User: The target is a CARD domain-containing protein from Sinocyclocheilus.

Target sequence: LKMAEIIVKNKLNLIKWLSSDHVILLQHVQVNQLIPTAQYRELMDMTGKDRVVIKLLDIILGKGENVCRDFLDLLKNDDVNELYPELRGWIKTVDTKDNALCTLIERPKLYSFIPYRHVKNRLKVHLVKLWLIFS

Starting antibody Fv, numbered sequentially along each chain: VH: QVQLQESGPGLVKPSETLSLTCSVSGGPTDDVAYTWIRQPPGKGLEWVGYIDDDGNTGYNPSLKSRITISVAPSKNHFSLELTSMTAADTAVYYCARSSKQNRRRFKYWGQGTLVTVSS VL: DIVMTQSPVSLPVTPGEPASISCNSSQSLLNSKGINQLDWYLQKPGQSPKLMIYLVVVHNFGVPDRFSGSGSGTDFTLKISRVEAEDVGVYYCMQGLQEPPTFGPGTRVDIK

The two are predicted to dock like this:
């Protein structure tokens, strides 16, 4: 629940930062399939910029950790955050990666020279599986 | 906000080198990519190449041996050099700006400058 | 290079009527995440091109609701529900999937 916790702790700031232009944000959310088309249409039909962002965040929080991570990753996209200067500064500090597995994958050139013959098959399979999912 | 303006000669002799500069004002100077795009009169658009804020470049294979794109150390301007100019290179030359992450999406454009190759 | 084609070449339209522009690519524009890398630009007379719609459907800032994009893979459409005088110009599709990014030949929209 680390990603959901980040969203909850920063919810008031996210509402403030994102409310200035929620239409482009919602379109990016739809294109990345973070919410069903029916929910996207509901949000686009609403009035009240703050109300739209609040409902979006609540929907994201309700969809679980992976969707929360994908939403935060979406906010890291420069086409999204360039509209929101304060968000842009903050989102760069947010770590959305699975630190143990993604860190190993992201630094293979140094640690691929360390022969680790005792690595369990389950760990090797898990690392490869996660690497293929996130590549 | 973000503004781009091309500058350089409007007339270049055949076989000479075109040198254009794009001045950039407004917006961040990190995590950006700058692109040259040209348009022959009455015709469509052709991507020439890009440079990002780290100095990484990519050039259109059709022009690659003739292109050099560079960015100033201050990052307030970037340049195009295109060698061995011919009449086929007569075009309006545009500079454009993108995020580094989405370098092929041209959100900001300069006004364009016409370059004519003639004796 | 990915070849982009457009139809029609020229589209005279009566003000207030709809317009529809087709764009086709020589190969799929879906990236590894399943997102189509297809953008639309408008070049009004005497002006530089302007990004209108990107990723098939996303409106750039200030683009009116009367514009809509659709399509997937190799077949894309830009629609204008009610053409206004300010919509006159040449519309270009562009693929951003790979380098060199390539533009379609353009569709000229004029008021007849």
């Amino acid at each position: 629940l680390k990603m959901a916790e980040i969203i909850v702790k920063n919810k008031l700031n996210l509402i403030k930062w994102l409310s200035s232009d929620h239409v482009i944000l919602l379109q990016h959310v739809q294109v990345n399939q973070l919410i069903p088309t029916a929910q996207y249409r509901e949000l686009m039909d609403m009035t009240g910029k703050d109300r739209v962002v609040i409902k979006l965040l609540d929907i994201i929080l309700g969809k679980g950790e992976n969707v929360c991570r994908d939403f935060l990753d979406l906010l890291k996209n420069d086409d999204v955050n360039e509209l929101y200067p304060e968000l842009r500064g903050w989102i760069k500090t947010v770590d959305t990666k699975d630190n143990a597995l993604c860190t190993l994958i992201e630094r293979p050139k140094l640690y691929s020279f360390i022969p680790y013959r005792h690595v369990k098959n389950r760990l090797k399979v898990h690392l490869v599986k996660l690497w293929l999912i996130f590549s | 906000q973000v503004q781009l303006q091309e500058s350089g000669p409007g007339l270049v002799k055949p076989s000479e080198t075109l040198s254009l500069t794009c001045s950039v004002s407004g917006g961040p100077t990190d995590d950006v990519a700058y692109t040259w795009i040209r348009q022959p009169p009455g015709k469509g658009l052709e991507w020439v190449g890009y440079i990002d804020d780290d100095g990484n470049t990519g050039y259109n294979p059709s022009l690659k041996s003739r292109i050099t794109i560079s960015v100033a150390p201050s990052k307030n301007h970037f340049s195009l050099e295109l060698t061995s100019m011919t009449a086929a290179d007569t075009a309006v030359y545009y500079c454009a700006r993108s995020s580094k992450q989405n370098r092929r999406r041209f959100k900001y454009w300069g006004q364009g400058t016409l370059v004519t190759v003639s004796s | 290079d990915i070849v982009m084609t457009q139809s029609p070449v020229s589209l005279p339209v009566t003000p207030g009527e709809p317009a529809s522009i087709s764009c086709n690519s020589s190969q799929s524009l879906l990236n590894s995440k399943g997102i189509n890398q297809l953008d639309w630009y408008l070049q009004k007379p005497g002006q530089s091109p302007k990004l209108m719609i990107y990723l098939v459907v996303v409106h750039n800032f200030g683009v009116p609701d009367r514009f809509s994009g659709s399509g997937s893979g190799t077949d894309f459409t830009l629609k204008i529900s009610r053409v206004e005088a300010e919509d006159v110009g040449v519309y270009y599709c562009m693929q951003g999937l790979q380098e060199p990014p390539t533009f379609g030949p353009g569709t000229r929209v004029d008021i007849k």

Model: All structures and binding outcomes here are computational predictions, and none has been measured.

User: The first variant is heavy-chain N102S+R105Y, in CDR-H3. Asn102 hydrogen-bonds to the target's Asn77 and Asp79, and Arg105 forms a salt bridge with Asp79. Does this variant hold on more tightly?

Model: Seemingly not; its predicted grip loosens greatly, and the starting design remains the template. No reliable pose emerges. Shortening the asparagine and removing the positive charge may leave Asp79 poorly supported, but the edits cannot be judged separately.

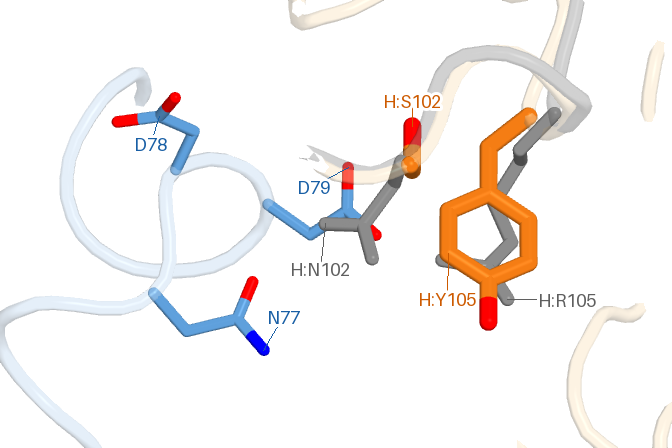
Heavy-chain N102S+R105Y is laid onto the earlier pose near Asn77, Asp78 and Asp79, with old side chains gray, new ones orange and target residues blue. Only one of the repeated predictions is pictured each time, with dashes for its possible hydrogen bonds; only those that persist from model to model count as bonds in the text.

User: Light-chain Val56, in CDR-L2, has no consistent contact with the target. Would V56A make the binder better?

Model: Probably, yes. Predicted binding improves, and V56A joins the template. Ala56 makes no lasting contact either, so the contacts don't explain the gain. A smaller side chain might help the loop settle.

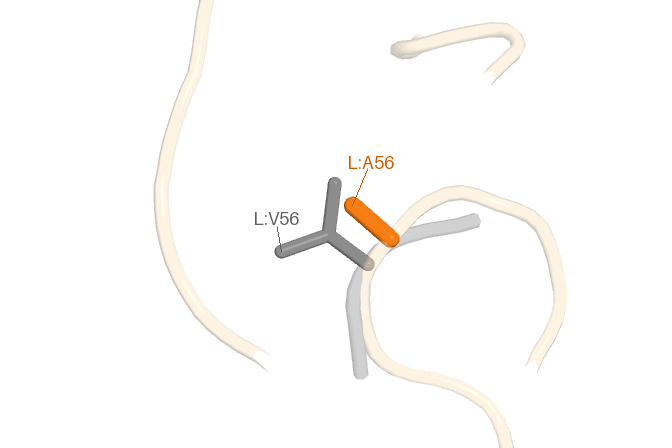
Light-chain V56A is shown with no target residue close enough to draw.

User: In the same loop, light-chain Val58 rests against the target's Gln27. Is the effect of V58M on affinity positive, negative, or null?

Model: Strongly negative in the prediction, so Val58 stays. The variant cannot be placed on the target with confidence. Methionine is hydrophobic too, but long and flexible, which suggests this spot prefers a compact, branched shape.

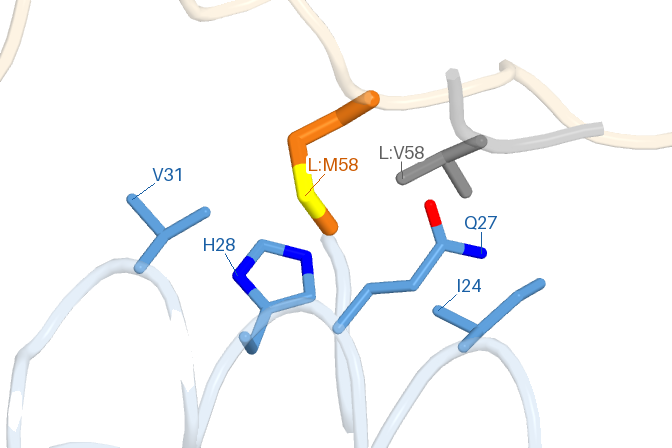
Light-chain V58M is shown with the target's Ile24, Gln27, His28 and Val31.

User: Heavy-chain Ser99, in CDR-H3, lies against the target's Asp78. Does S99A reduce affinity?

Model: Yes, it is predicted to, and the template keeps serine. Ala99 still touches Asp78, but heavy-chain Arg105 no longer presses against Asp79. The edit may subtly shift the loop, with a methyl group making a poor neighbor for the acidic Asp78.

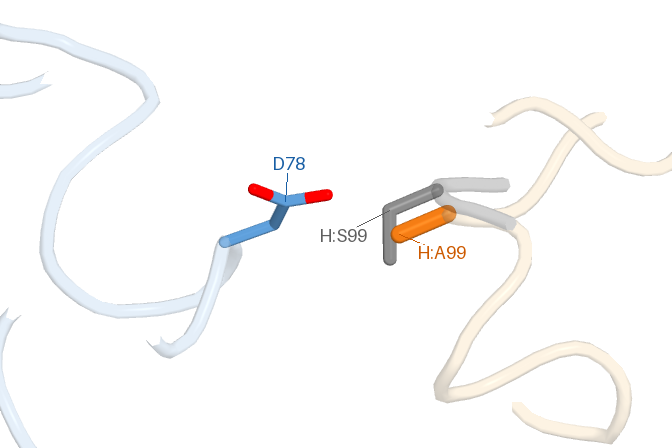
Heavy-chain S99A is shown beside the target's Asp78.

User: Next is heavy-chain S99G + light-chain L55Y. Ser99 meets Asp78, while Leu55 only grazes the target's His28 and Val31. Would you keep this variant or drop it?

Model: Either way; predicted binding hardly shifts, and the template stays as it is. Gly99 has little contact with Asp78, while Tyr55 leans on Val31 and hydrogen-bonds to Asn77. Heavy-chain Lys100 gains a backbone hydrogen bond to Asp78, and heavy-chain Gln101 stops resting on Asn77. Gains and losses may cancel, though neither edit is isolated.

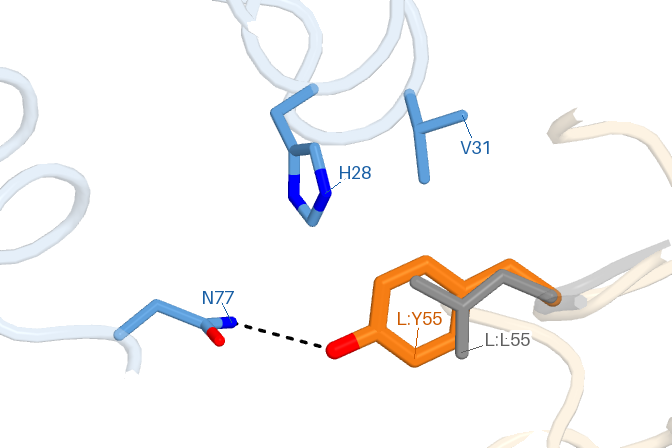
Light-chain L55Y is shown with the target's His28, Val31 and Asn77.

User: Heavy-chain Asp31, in CDR-H1, forms a salt bridge with the target's Lys92. Does the D31T variant hold on more tightly?

Model: Seemingly not; its modelled grip stays similar, and Asp31 is retained. Thr31 hydrogen-bonds to the target's Arg88 instead, and light-chain Tyr54 loses its contact with Asp79. One polar interaction appears to substitute for another, perhaps because heavy-chain Asp30 is still available to Lys92.

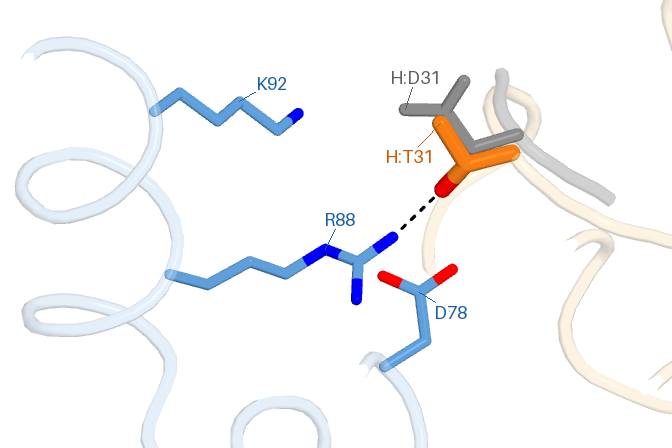
Heavy-chain D31T is shown with the target's Asp78, Arg88 and Lys92.

User: Light-chain Tyr54, a framework residue, hydrogen-bonds to the target's His28 and sits against both His28 and Asp79. Would Y54S make the binder better?

Model: Probably not; it looks worse in the prediction, so tyrosine stays. Ser54 makes no sustained contact. Light-chain Val58 now touches His28, but heavy-chain Arg105 loses its packing against Asp79. Serine keeps a hydroxyl, yet presumably cannot reach the target or fill the space the ring occupied.

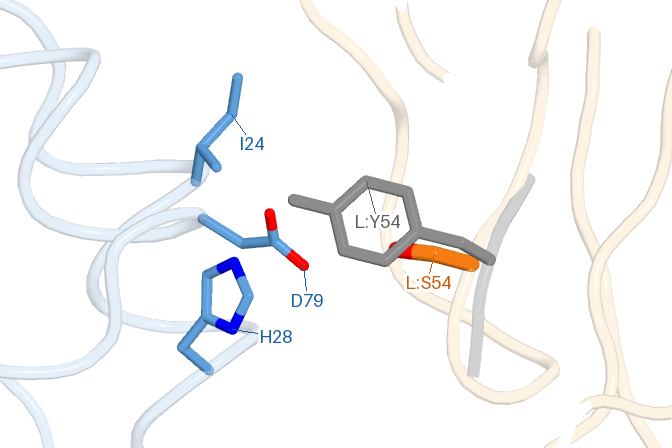
Light-chain Y54S is shown with the target's Ile24, His28 and Asp79.

User: Consider light-chain V58I+H59Q. Val58 contacts the target's Gln27, and His59 makes a backbone hydrogen bond to that residue. Is the effect on affinity positive, negative, or null?

Model: Positive, as computed, and both edits enter the template. Ile58 lies across Gln27, His28 and Val31, while Gln59 preserves the backbone hydrogen bond. Heavy-chain Gln101 gives up its packing on Asn77. Isoleucine keeps valine's branching near the backbone and adds a carbon, plausibly covering this helix more fully, but the credit belongs to the pair.

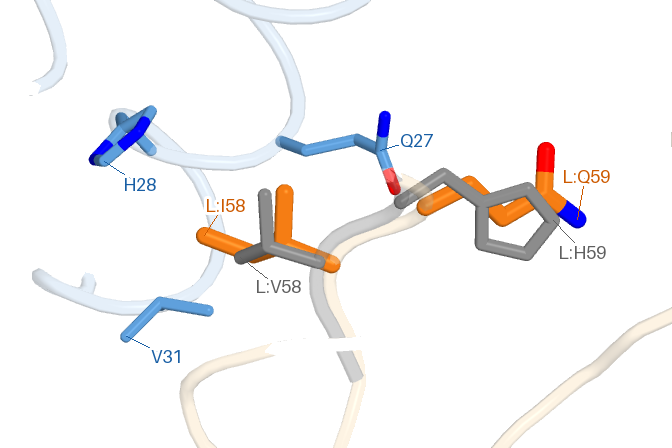
Light-chain V58I+H59Q is shown with the target's Gln27, His28 and Val31.

User: Now take light-chain Y54F+I58Q. Tyr54 hydrogen-bonds to His28 and rests on it, while Ile58 covers Gln27, His28 and Val31. Does this pair reduce affinity?

Model: Yes, predicted affinity falls sharply, and neither edit is kept. There is no trustworthy pose to inspect. Phenylalanine lacks tyrosine's hydroxyl, and glutamine replaces a branched hydrophobic side chain with a flexible polar one. Either or both could undermine the fit around the target's His28.

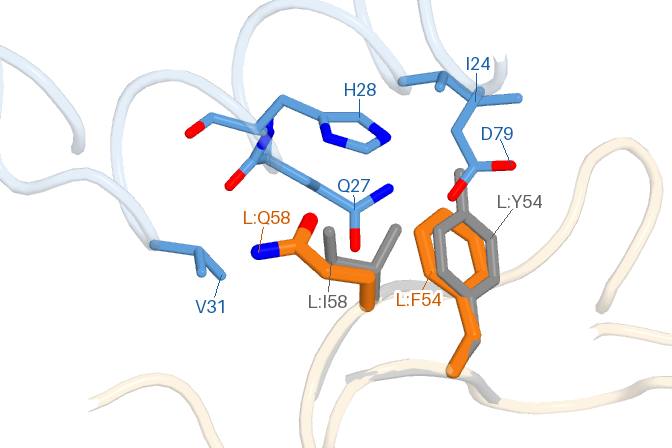
Light-chain Y54F+I58Q is laid onto the earlier pose near the target's Ile24, Gln27, His28, Val31 and Asp79.

User: Heavy-chain Asp30 also forms a salt bridge with the target's Lys92. Would you keep the D30I variant or drop it?

Model: Either way; expected binding is about the same, so the template keeps Asp30. Ile30 finds no regular partner on the target. The lost bridge seems to contribute little, perhaps because exposed charges are well satisfied by water and heavy-chain Asp31 remains nearby.

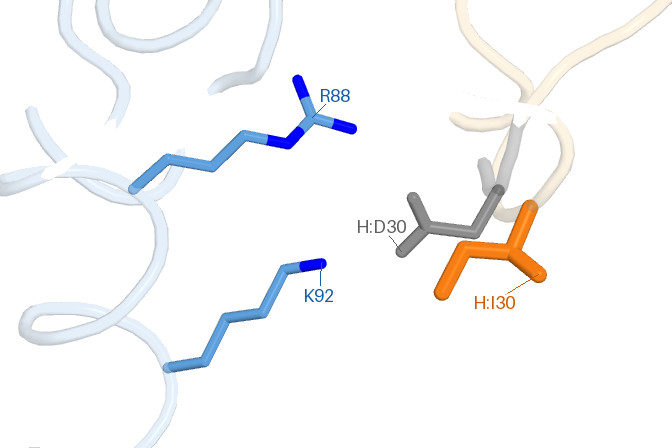
Heavy-chain D30I is shown with the target's Arg88 and Lys92.

User: Light-chain Y54L replaces the tyrosine that touches and hydrogen-bonds to His28. Does this variant hold on more tightly?

Model: Seemingly not; its predicted grip loosens, and Tyr54 remains. Leu54 only brushes His28 and Asp79. Heavy-chain Asp30 gains a backbone hydrogen bond to the target's Arg88, and light-chain Phe61 meets the target's Asp21, without making up the loss. Together with the serine result, this suggests the site wants tyrosine's combination of a flat ring and a far-reaching hydroxyl.

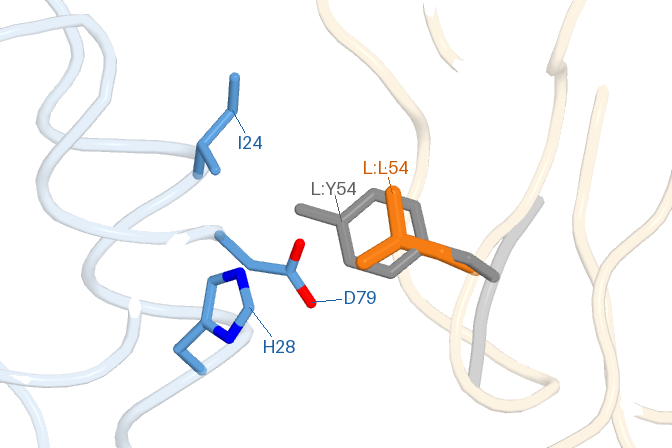
Light-chain Y54L is shown with the target's Ile24, His28 and Asp79.

User: In heavy-chain N102S+Y108E, the old Asn102 hydrogen-bonds to Asn77 and Asp79 and nestles against the latter, while Tyr108 skims the target's Glu82. Would these edits make the binder better?

Model: Probably not; the prediction looks worse, and the template is unchanged. Ser102 keeps only the hydrogen bond to Asp79, and Glu108 has no stable contact. Heavy-chain Asp31 also comes close to the like-charged Asp78 of the target. Serine's shorter reach and extra negative charge near an acidic patch could both hurt. Both variants containing N102S fare worse, but neither tests it alone.

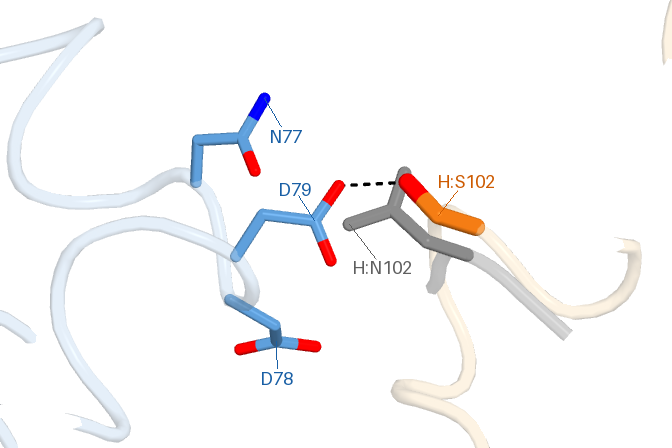
Heavy-chain N102S is shown with the target's Asn77, Asp78 and Asp79.

User: Light-chain Leu55 makes just a glancing contact with the target's His28. Is the effect of L55K on affinity positive, negative, or null?

Model: Negative, by a large predicted margin, so leucine stays. Lys55 comes near His28, Val31, Asn77 and Asp79 without engaging any firmly. Heavy-chain Gln101 regains its packing on Asn77, while heavy-chain Asn102 loses its packing on Asp79. Tyrosine was tolerated here alongside S99G, so the likelier problem is a charge placed in the interface without a salt bridge to offset the loss of water.

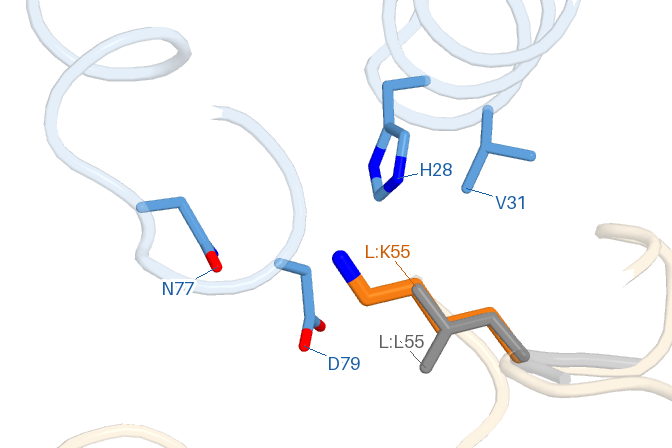
Light-chain L55K is shown with the target's His28, Val31, Asn77 and Asp79.

User: Heavy-chain S99I changes the serine that lies against Asp78. Does it reduce affinity?

Model: Yes, the computed drop is large, and Ser99 stays. Ile99 touches both Asp78 and Glu82, but several heavy-chain links disappear: Asp30's salt bridge with Lys92, Gln101's hydrogen bond to the Asp78 backbone, and Asn102's hydrogen bond to Asn77. A bulky hydrophobic group among acidic residues probably pushes the loop out of position.

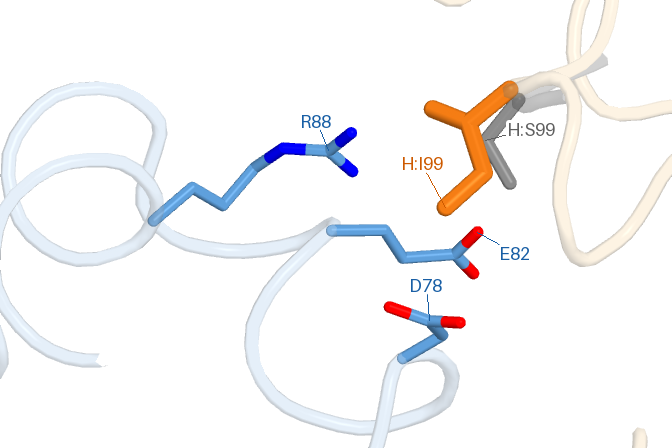
Heavy-chain S99I is shown near the target's Asp78, Glu82 and Arg88, with the old binder laid onto the new pose.

User: Heavy-chain Lys107, in CDR-H3, forms salt bridges with the target's Asp79 and Glu82. Would you keep the K107R variant or drop it?

Model: Keep it; predicted binding improves, and it becomes the template. Arg107 bridges to Asp79 but not Glu82, and light-chain Phe61 gains contact with Asp21. Arginine's flat, charged end may pair especially well with the aspartate, though the contacts alone don't settle the reason.

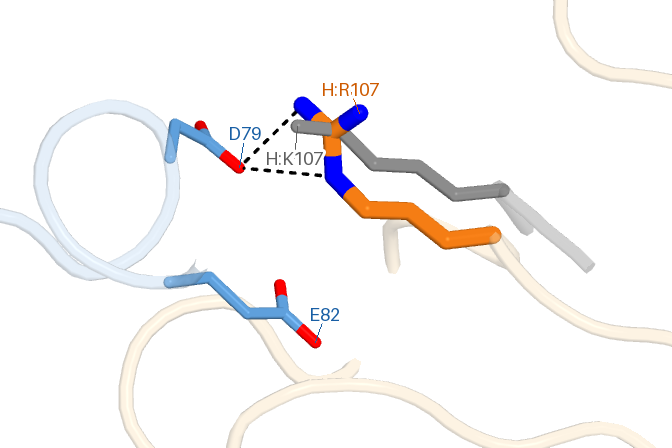
Heavy-chain K107R is shown with the target's Asp79 and Glu82.

User: Which design is best overall?

Model: The best combines light-chain V56A+V58I+H59Q with heavy-chain K107R. It is predicted to bind far better than the starting design, with a confidently modelled interface.

Final sequence: VH: QVQLQESGPGLVKPSETLSLTCSVSGGPTDDVAYTWIRQPPGKGLEWVGYIDDDGNTGYNPSLKSRITISVAPSKNHFSLELTSMTAADTAVYYCARSSKQNRRRFRYWGQGTLVTVSS VL: DIVMTQSPVSLPVTPGEPASISCNSSQSLLNSKGINQLDWYLQKPGQSPKLMIYLAVIQNFGVPDRFSGSGSGTDFTLKISRVEAEDVGVYYCMQGLQEPPTFGPGTRVDIK

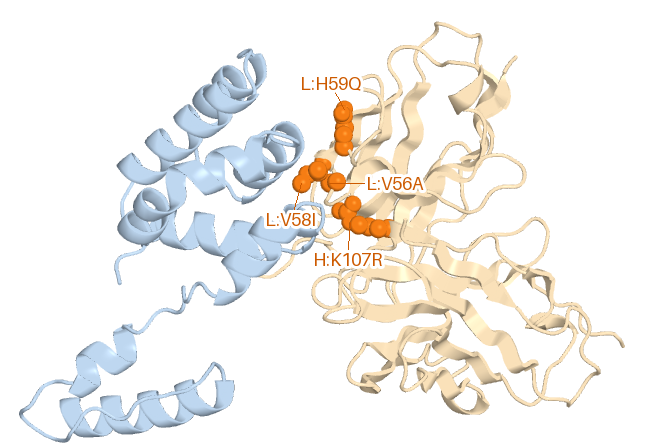
The final complex shows the target in pale blue, the binder in pale orange and the side chains that differ from the start as orange spheres.

User: What does this target want from a binder?

Model: The predictions favor a polar, positively charged CDR-H3 against the target's Asn77, Asp78 and Asp79. Heavy-chain Arg105 and Arg107 pair with Asp79, Gln101 and Asn102 supply hydrogen bonds, and position 99 does best kept small, with serine preferred to alanine.

Against the target's Gln27, His28 and Val31, they favor close-fitting light-chain residues: tyrosine at 54, a branched hydrophobic residue at 58, and a backbone hydrogen bond from 59. Ile58 with Gln59 is the best pairing tried, and alanine beats valine at 56 despite making no steady contact. The salt bridges from heavy-chain Asp30 and Asp31 to Lys92 each look dispensable on their own.

The predictions argue against hydrophobic bulk at heavy-chain 99, serine or leucine at light-chain 54, lysine at light-chain 55, and long, flexible side chains at light-chain 58. Less certainly, since those edits came in pairs, they also discourage shortening heavy-chain Asn102 or making CDR-H3 less positive.